# Shaping a nanobody against an NtrC family response regulator

An exposed aspartate juts from a helix of the target, a DNA-binding NtrC family response regulator, right beside a hydrophobic patch of phenylalanine and leucine.

Target sequence: MLIGSARLSRTDENAITMSYNFQGKQILVLEDDALLAMDMEDFLSDLGVNVVGPVSHIGAALEKINATDLDGAVIDLNLRGELSFPVIEELKAANIPFVICSGYAEIPGVRAQLDGLTVVSKPCDFDNLSHVLANEFLLTN

Starting nanobody: QLQLVESGGGLVQAGGSMRLSCAASRNDGIMWMGWHRQAPGKQRELVAKIVFTIPVYADSVKGRFTISRDNTKNTVYLQMNSLKVEDTAVYYCAARLRGESPIYWGQGTQVTVSS

Folding the sequences together gives this model.
């Protein structure tokens, strides 16, 4: 079983490759830096994602989670000193898959709370991020 | 500044195959490279693009066209199989740089599929 949890089957030439399809997925972006938010939105939109937001703070993110059938979320951990754990807990409760973006600086005191979660270092390497997002958003229940 | 050099194109019978290629003048900073087409009387539309390593296809070409990238030559290829008369168009190589709004375009190459 070379494909693992992915349900890819060979039906024609395009099905021979391990390809991901983000088209139409509803993905929340929580990022308080306007340039980073725009960069993330452009990247996801180029993959075919319907970006929800971007939003810049916890309250707006919680509103979107409540109002939208999300397929996933990309969540900045540190929003100018406020940690996004309330959003993370809401995503867990709603069974919405998510990826956490974290700055380069170490994360002392929060390491245990991030155990088992998918964390990507900022600045985002979009080559790496595209595969991380596929594993989290396209291979979930 | 980004320059795109296209090659390929021409006349092919329906059911046939053709390969287009596009070389970029730089490798760094490219968000995506790919192909759009414009048929007579229609608007320019996406055919396929590769966003870093992930291909994205228009529904009308899925299963027939394959986009690929040669990382050593900054070159993207479009393999077009099972061509239909409806695929007749001018095909433009296109790219977007990370952090920029404008799309960079090649000069275009005519693909004509005869019945």
């Amino acid at each position: 079983m070379l494909i693992g949890s992915a349900r890819l089957s060979r039906t024609d030439e395009n099905a021979i490759t391990m390809s991901y399809n983000f088209q139409g997925k509803q993905i929340l972006v929580l990022e308080d830096d306007a340039l980073l938010a725009m960069d993330m939105e452009d990247f996801l939109s180029d993959l075919g994602v319907n970006v929800v937001g971007p939003v810049s703070h916890i309250g707006a993110a919680l509103e979107k989670i409540n109002a939208t059938d999300l397929d996933g979320a990309v969540i900045d951990l540190n929003l100018r000193g406020e940690l996004s754990f309330p959003v993370i807990e809401e995503l867990k409760a709603a069974n919405i898959p998510f990826v956490i973006c974290s700055g380069y600086a170490e994360i002392p005191g929060v390491r245990a709370q991030l155990d088992g979660l998918t964390v990507v270092s900022k600045p985002c390497d979009f080559d790496n991020l595209s595969h991380v997002l596929a594993n989290e958003f396209l291979l979930t229940n | 500044q980004l320059q795109l050099v296209e090659s390929g194109g021409g006349l092919v019978q329906a059911g046939g195959s053709m390969r287009l290629s596009c070389a970029a003048s730089r490798n760094d900073g490219i968000m995506w490279m790919g192909w759009h087409r414009q048929a007579p009387g229609k608007q320019r539309e996406l055919v396929a693009k590769i966003v870093f390593t992930i291909p994205v296809y228009a529904d009308s070409v899925k299963g027939r066209f394959t986009i690929s990238r040669d990382n050593t030559k900054n070159t993207v290829y479009l393999q077009m199989n099972s061509l239909k008369v409806e695929d007749t168009a001018v095909y433009y190589c296109a790219a977007r740089l990370r952090g920029e709004s404008p799309i960079y375009w090649g000069q275009g190459t005519q693909v004509t599929v005869s019945s």

That aspartate, Asp46, initially meets the binder's Trp32, Lys49 and Arg96, while CDR1 and CDR2 cover the target's Phe43, Leu47 and Phe126. Numbering is sequential along each chain and follows no antibody scheme. All structures and binding changes here come from a model's predictions, with nothing measured at the bench. Each mutant is made from the template, the best design so far.

## 1. What does Pro55→Met do?

It is predicted to impair binding. The CDR2 proline only grazes target Tyr20, and the mutant cannot be placed reliably. Proline's rigid ring may matter more for loop shape than for contact.

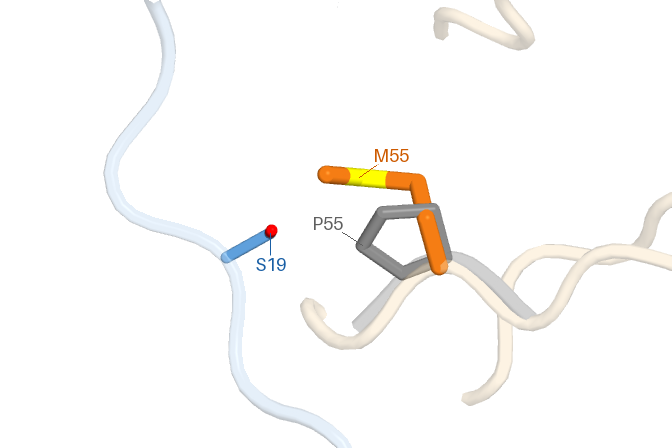
Pro55→Met overlaid on the template's pose near target Ser19, with the old side chain gray, the new orange and the target blue. Each close-up shows one of several predicted models, with close polar atoms joined by dashes; the discussion ignores those that don't recur across predictions.

## 2. How does Lys49→His + Phe52→Tyr + Arg96→His fare?

This mutant is less likely to bind, by the model. Its position is uncertain, but short, mostly neutral histidines would poorly replace the salt bridges from Lys49 and Arg96 to target Asp46. Tyrosine also adds a hydroxyl where Phe52 meets the hydrophobic patch.

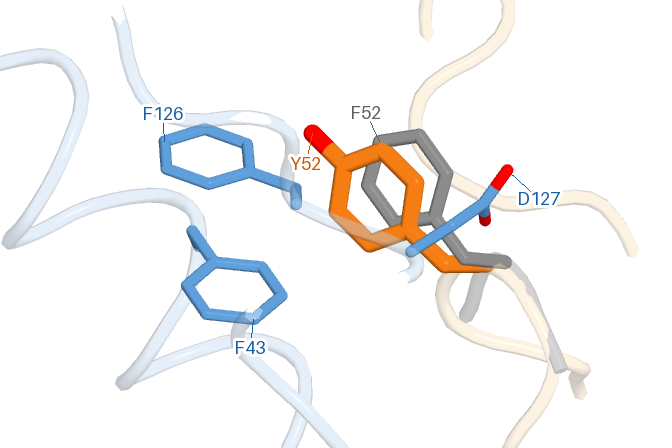
Phe52→Tyr overlaid on the template's pose beside target Phe43, Phe126 and Asp127.

## 3. What follows from Met31→Arg + Phe52→Pro + Thr53→Gly?

The model predicts impaired binding and settles on no clear arrangement. In the template, Met31 and Phe52 lie against target Phe43 and Phe126, and Thr53 hydrogen-bonds to target His131. A charge on the aromatic patch or a reshaped CDR2 could be responsible.

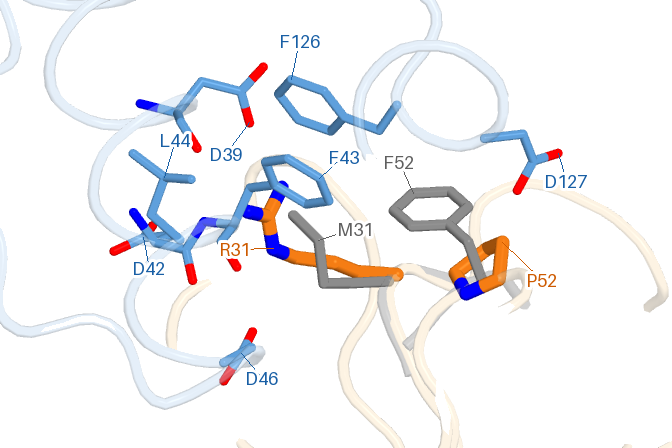
Met31→Arg + Phe52→Pro superimposed on the template's pose near target Phe43 and Phe126.

## 4. What happens with Val51→Met?

Binding becomes less likely, by the model. Val51 nestles among target Phe43, Asp46 and Leu47. Methionine is also hydrophobic but may be too long, though no dependable pose confirms this.

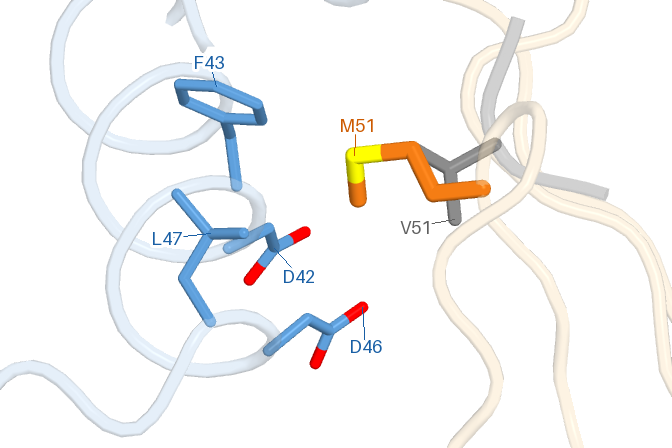
Val51→Met among target Asp42, Phe43, Asp46 and Leu47.

## 5. What does Thr53→Val change?

It is predicted to improve binding, and this mutant becomes the template. Swapping a hydroxyl for a methyl trades the hydrogen bond to target His131 for packing against Ser130 and His131, suggesting that a small nonpolar group suits this helix face. The binder also shifts: Lys49 stops packing against target Asp46 but keeps its salt bridge, and Ile54 leaves target Tyr20.

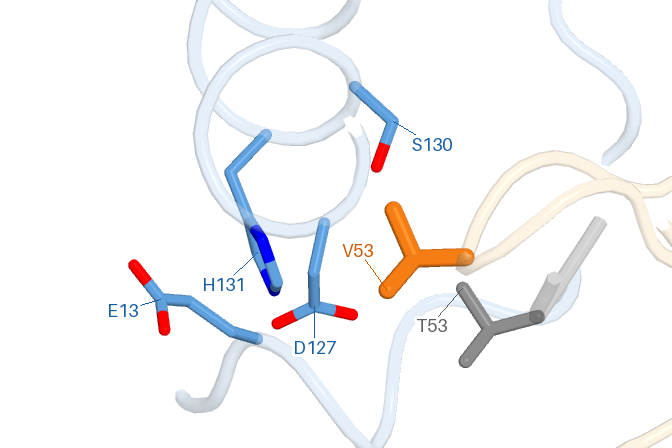
Thr53→Val beside target Asp127, Ser130 and His131.

## 6. How does Lys49→Thr fare?

The mutant is far less likely to bind, by the model, and has no clear placement. Lys49 forms a salt bridge with target Asp46 and a hydrogen bond to its backbone. Threonine lacks both the charge and the reach, which probably explains the loss.

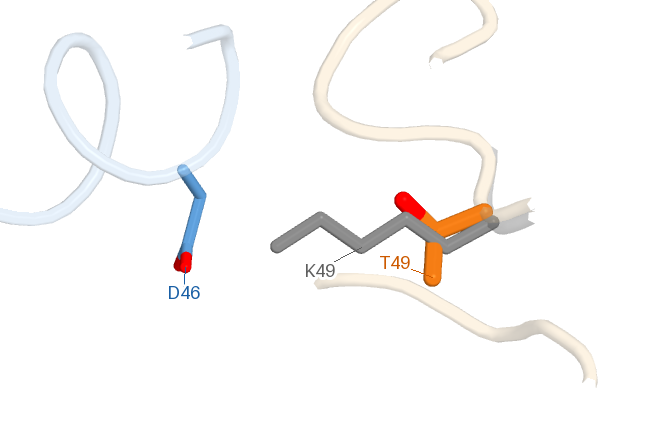
Lys49→Thr overlaid on the template's pose at target Asp46.

## 7. What comes of Val51→Asn + Pro55→Arg + Tyr57→His?

Together they are predicted to impair binding. Val51 sits on the hydrophobic patch, Pro55 now rests on target Met18, and Tyr57 makes no lasting contact. The mutant's contacts are unresolved, but burying a polar amide at position 51 could be costly.

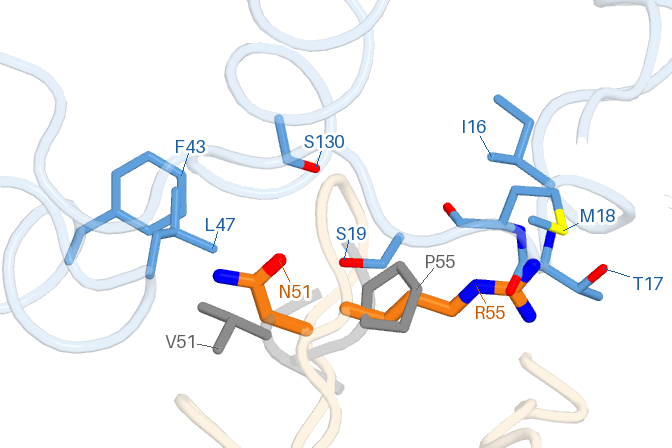
Val51→Asn + Pro55→Arg laid over the template's pose near target Met18, Phe43 and Leu47.

## 8. What about Val51→Tyr + Ile54→Tyr + Arg98→Ile?

A large impairment is predicted, with no convincing pose. Tyrosines may crowd the spot where Val51 and Ile54 flank target Leu47. In CDR3, isoleucine cannot replace Arg98's salt bridge to target Asp39.

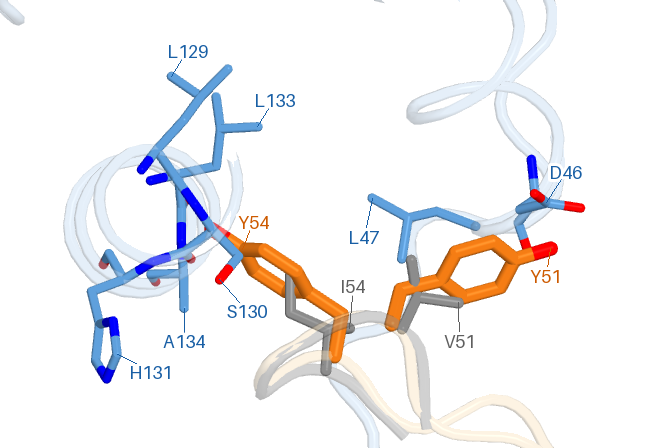
Val51→Tyr + Ile54→Tyr overlaid on the template's pose near target Asp46, Leu47 and Ser130.

## 9. What does Phe52→Ile + Val56→Asp + Arg98→Met do?

By the model, binding is much less likely. The new geometry is uncertain, but aspartate puts a charge where Val56 touches target Leu47, and methionine removes the charge paired with target Asp39. Phe52's aromatic contacts may also be missed.

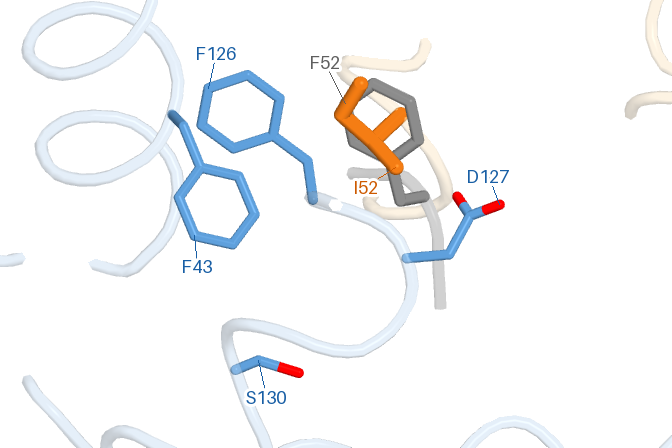
Phe52→Ile beside target Phe43, Phe126, Asp127 and Ser130.

## 10. How does Phe52→Leu + Pro55→Ser + Arg98→Asn fare?

These edits are predicted to impair binding severely, leaving the pose unresolved. Asparagine cannot reproduce Arg98's salt bridge to target Asp39 and may fall short of Phe126. Serine may also loosen CDR2, so the cause cannot be singled out.

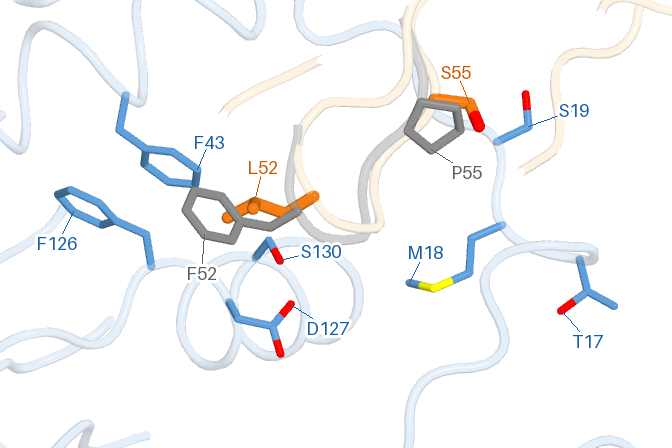
Phe52→Leu + Pro55→Ser near target Met18, Phe43 and Phe126.

## 11. What follows from Val53→Thr + Pro55→Leu + Arg98→His?

The model finds this mutant far less likely to bind and cannot place it firmly. It undoes the favorable valine against target Ser130 and His131, replaces the proline on target Met18, and probably weakens the pairing with target Asp39.

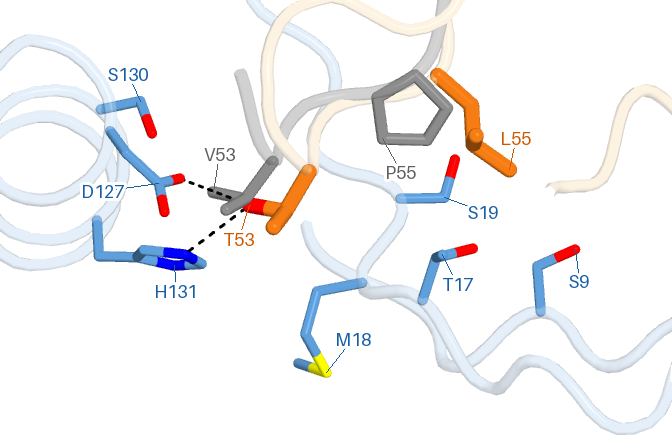
Val53→Thr + Pro55→Leu near target Met18, Ser130 and His131.

## 12. What comes of Gly29→Asn + Phe52→Gly + Pro102→Glu?

Binding is predicted to improve greatly, and all three edits enter the template. Gly52 only brushes target Phe43, Phe126 and Asp127, which the phenylalanine pressed against, and binder Val56 leaves target Leu47. In exchange, Val53 gains packing against target Asp127 and a backbone hydrogen bond to Ser130, while the binder's framework Arg69 forms a salt bridge with Asp127.

Removing the ring plausibly lets the binder settle against this helix. Neither Asn29 nor Glu102 touches the target steadily, but indirect contributions from them remain possible.

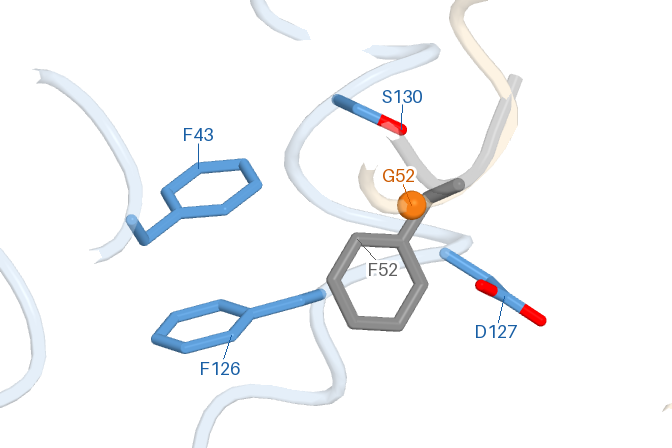
Phe52→Gly beside target Phe43, Phe126, Asp127 and Ser130.

## 13. What happens with Gly52→Ile + Val53→Arg + Arg98→Met?

The prediction is sharply impaired binding. Ile52 reaches the aromatic patch and Arg53 pairs with target Asp127, but the binder shifts, and its Arg69 and Lys73 lose their salt bridges to that aspartate. Met98 still touches target Phe126 but gives up the links to Asp39 and the Cys124 backbone. The new contacts apparently cannot repay those losses.

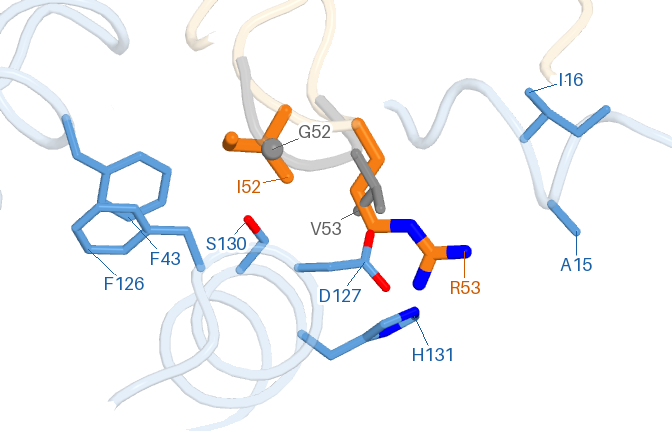
Gly52→Ile + Val53→Arg near target Phe43, Phe126 and Asp127.

## 14. What does Val53→Tyr do?

It makes binding less likely, by the model. Tyrosine keeps the backbone hydrogen bond to target Ser130 and the contacts with Asp127 and His131, but no longer packs against Ser130. Although binder Ile54 regains target Tyr20, compact valine seems the better fit.

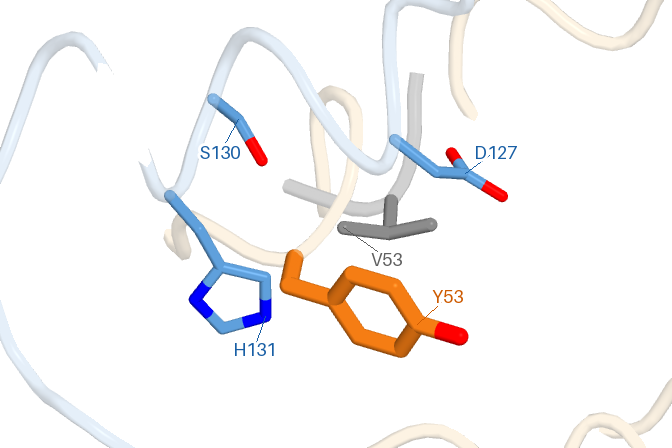
Val53→Tyr beside target Asp127, Ser130 and His131.

## 15. What about Val51→Lys?

This edit is predicted to impair binding greatly, and no reliable pose emerges. Lysine brings length and charge to valine's place against target Phe43 and Leu47, a cost that nearby Asp46 apparently cannot offset.

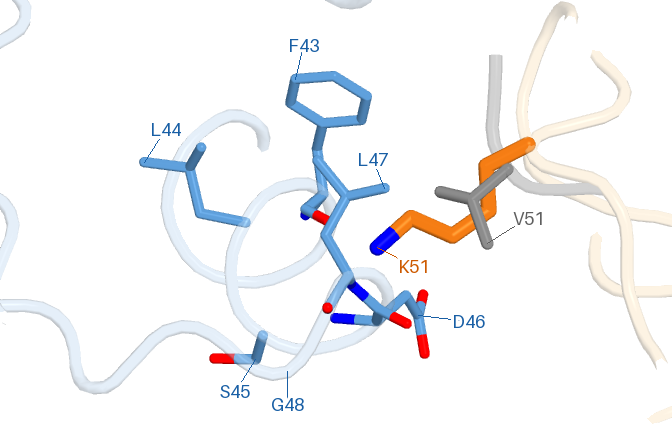
Val51→Lys superimposed on the template's pose at target Phe43, Asp46 and Leu47.

## 16. How does Asn29→Gly + Gly52→Phe + Arg96→Lys fare?

The mutant is less likely to bind, by the model. Lys96 preserves the salt bridge to target Asp46, and Phe52 and Val56 recover their earlier packing. However, Met31 leaves target Phe126, Val53 loses its hydrogen bond to target Ser130, and Arg69 parts from target Asp127. This supports, without proving, the idea that bulk at position 52 obstructs other contacts.

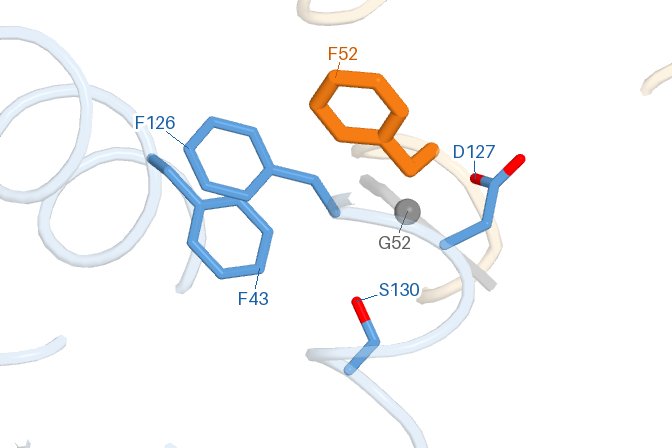
Gly52→Phe beside target Phe43, Phe126, Asp127 and Ser130.

## Which design comes out best?

Mutant 12 does, carrying Gly29→Asn + Phe52→Gly + Thr53→Val + Pro102→Glu. By the model, it is far more likely to bind than the starting nanobody, though confidence in its interface is moderate.

Final sequence: QLQLVESGGGLVQAGGSMRLSCAASRNDNIMWMGWHRQAPGKQRELVAKIVGVIPVYADSVKGRFTISRDNTKNTVYLQMNSLKVEDTAVYYCAARLRGESEIYWGQGTQVTVSS

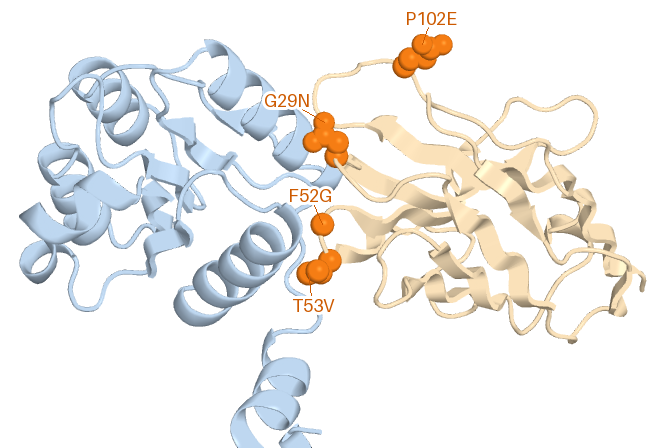
The final complex, with the target pale blue, the binder pale orange and side chains that differ from the start as orange spheres.

## What does this target want from a binder?

The predictions favor a compact hydrophobic center bordered by long, positive side chains. Binder Met31, Val51 and Ile54 cover the patch formed by target Phe43, Leu47 and Phe126. Valine at position 53 suits target Ser130 and His131, and glycine at 52 appears to leave room for that approach.

Around the edge, binder Lys49 and Arg96 pair with target Asp46, Arg98 with target Asp39, and framework Arg69 and Lys73 with target Asp127. Of these, only Lys49 is tested alone, though every mutant that replaces Arg98 fares far worse.

The predictions argue against removing those charges, placing long or polar residues at position 51, adding bulk at 53, refilling position 52 or replacing Pro55. An added contact deserves caution whenever it displaces the salt bridges around it.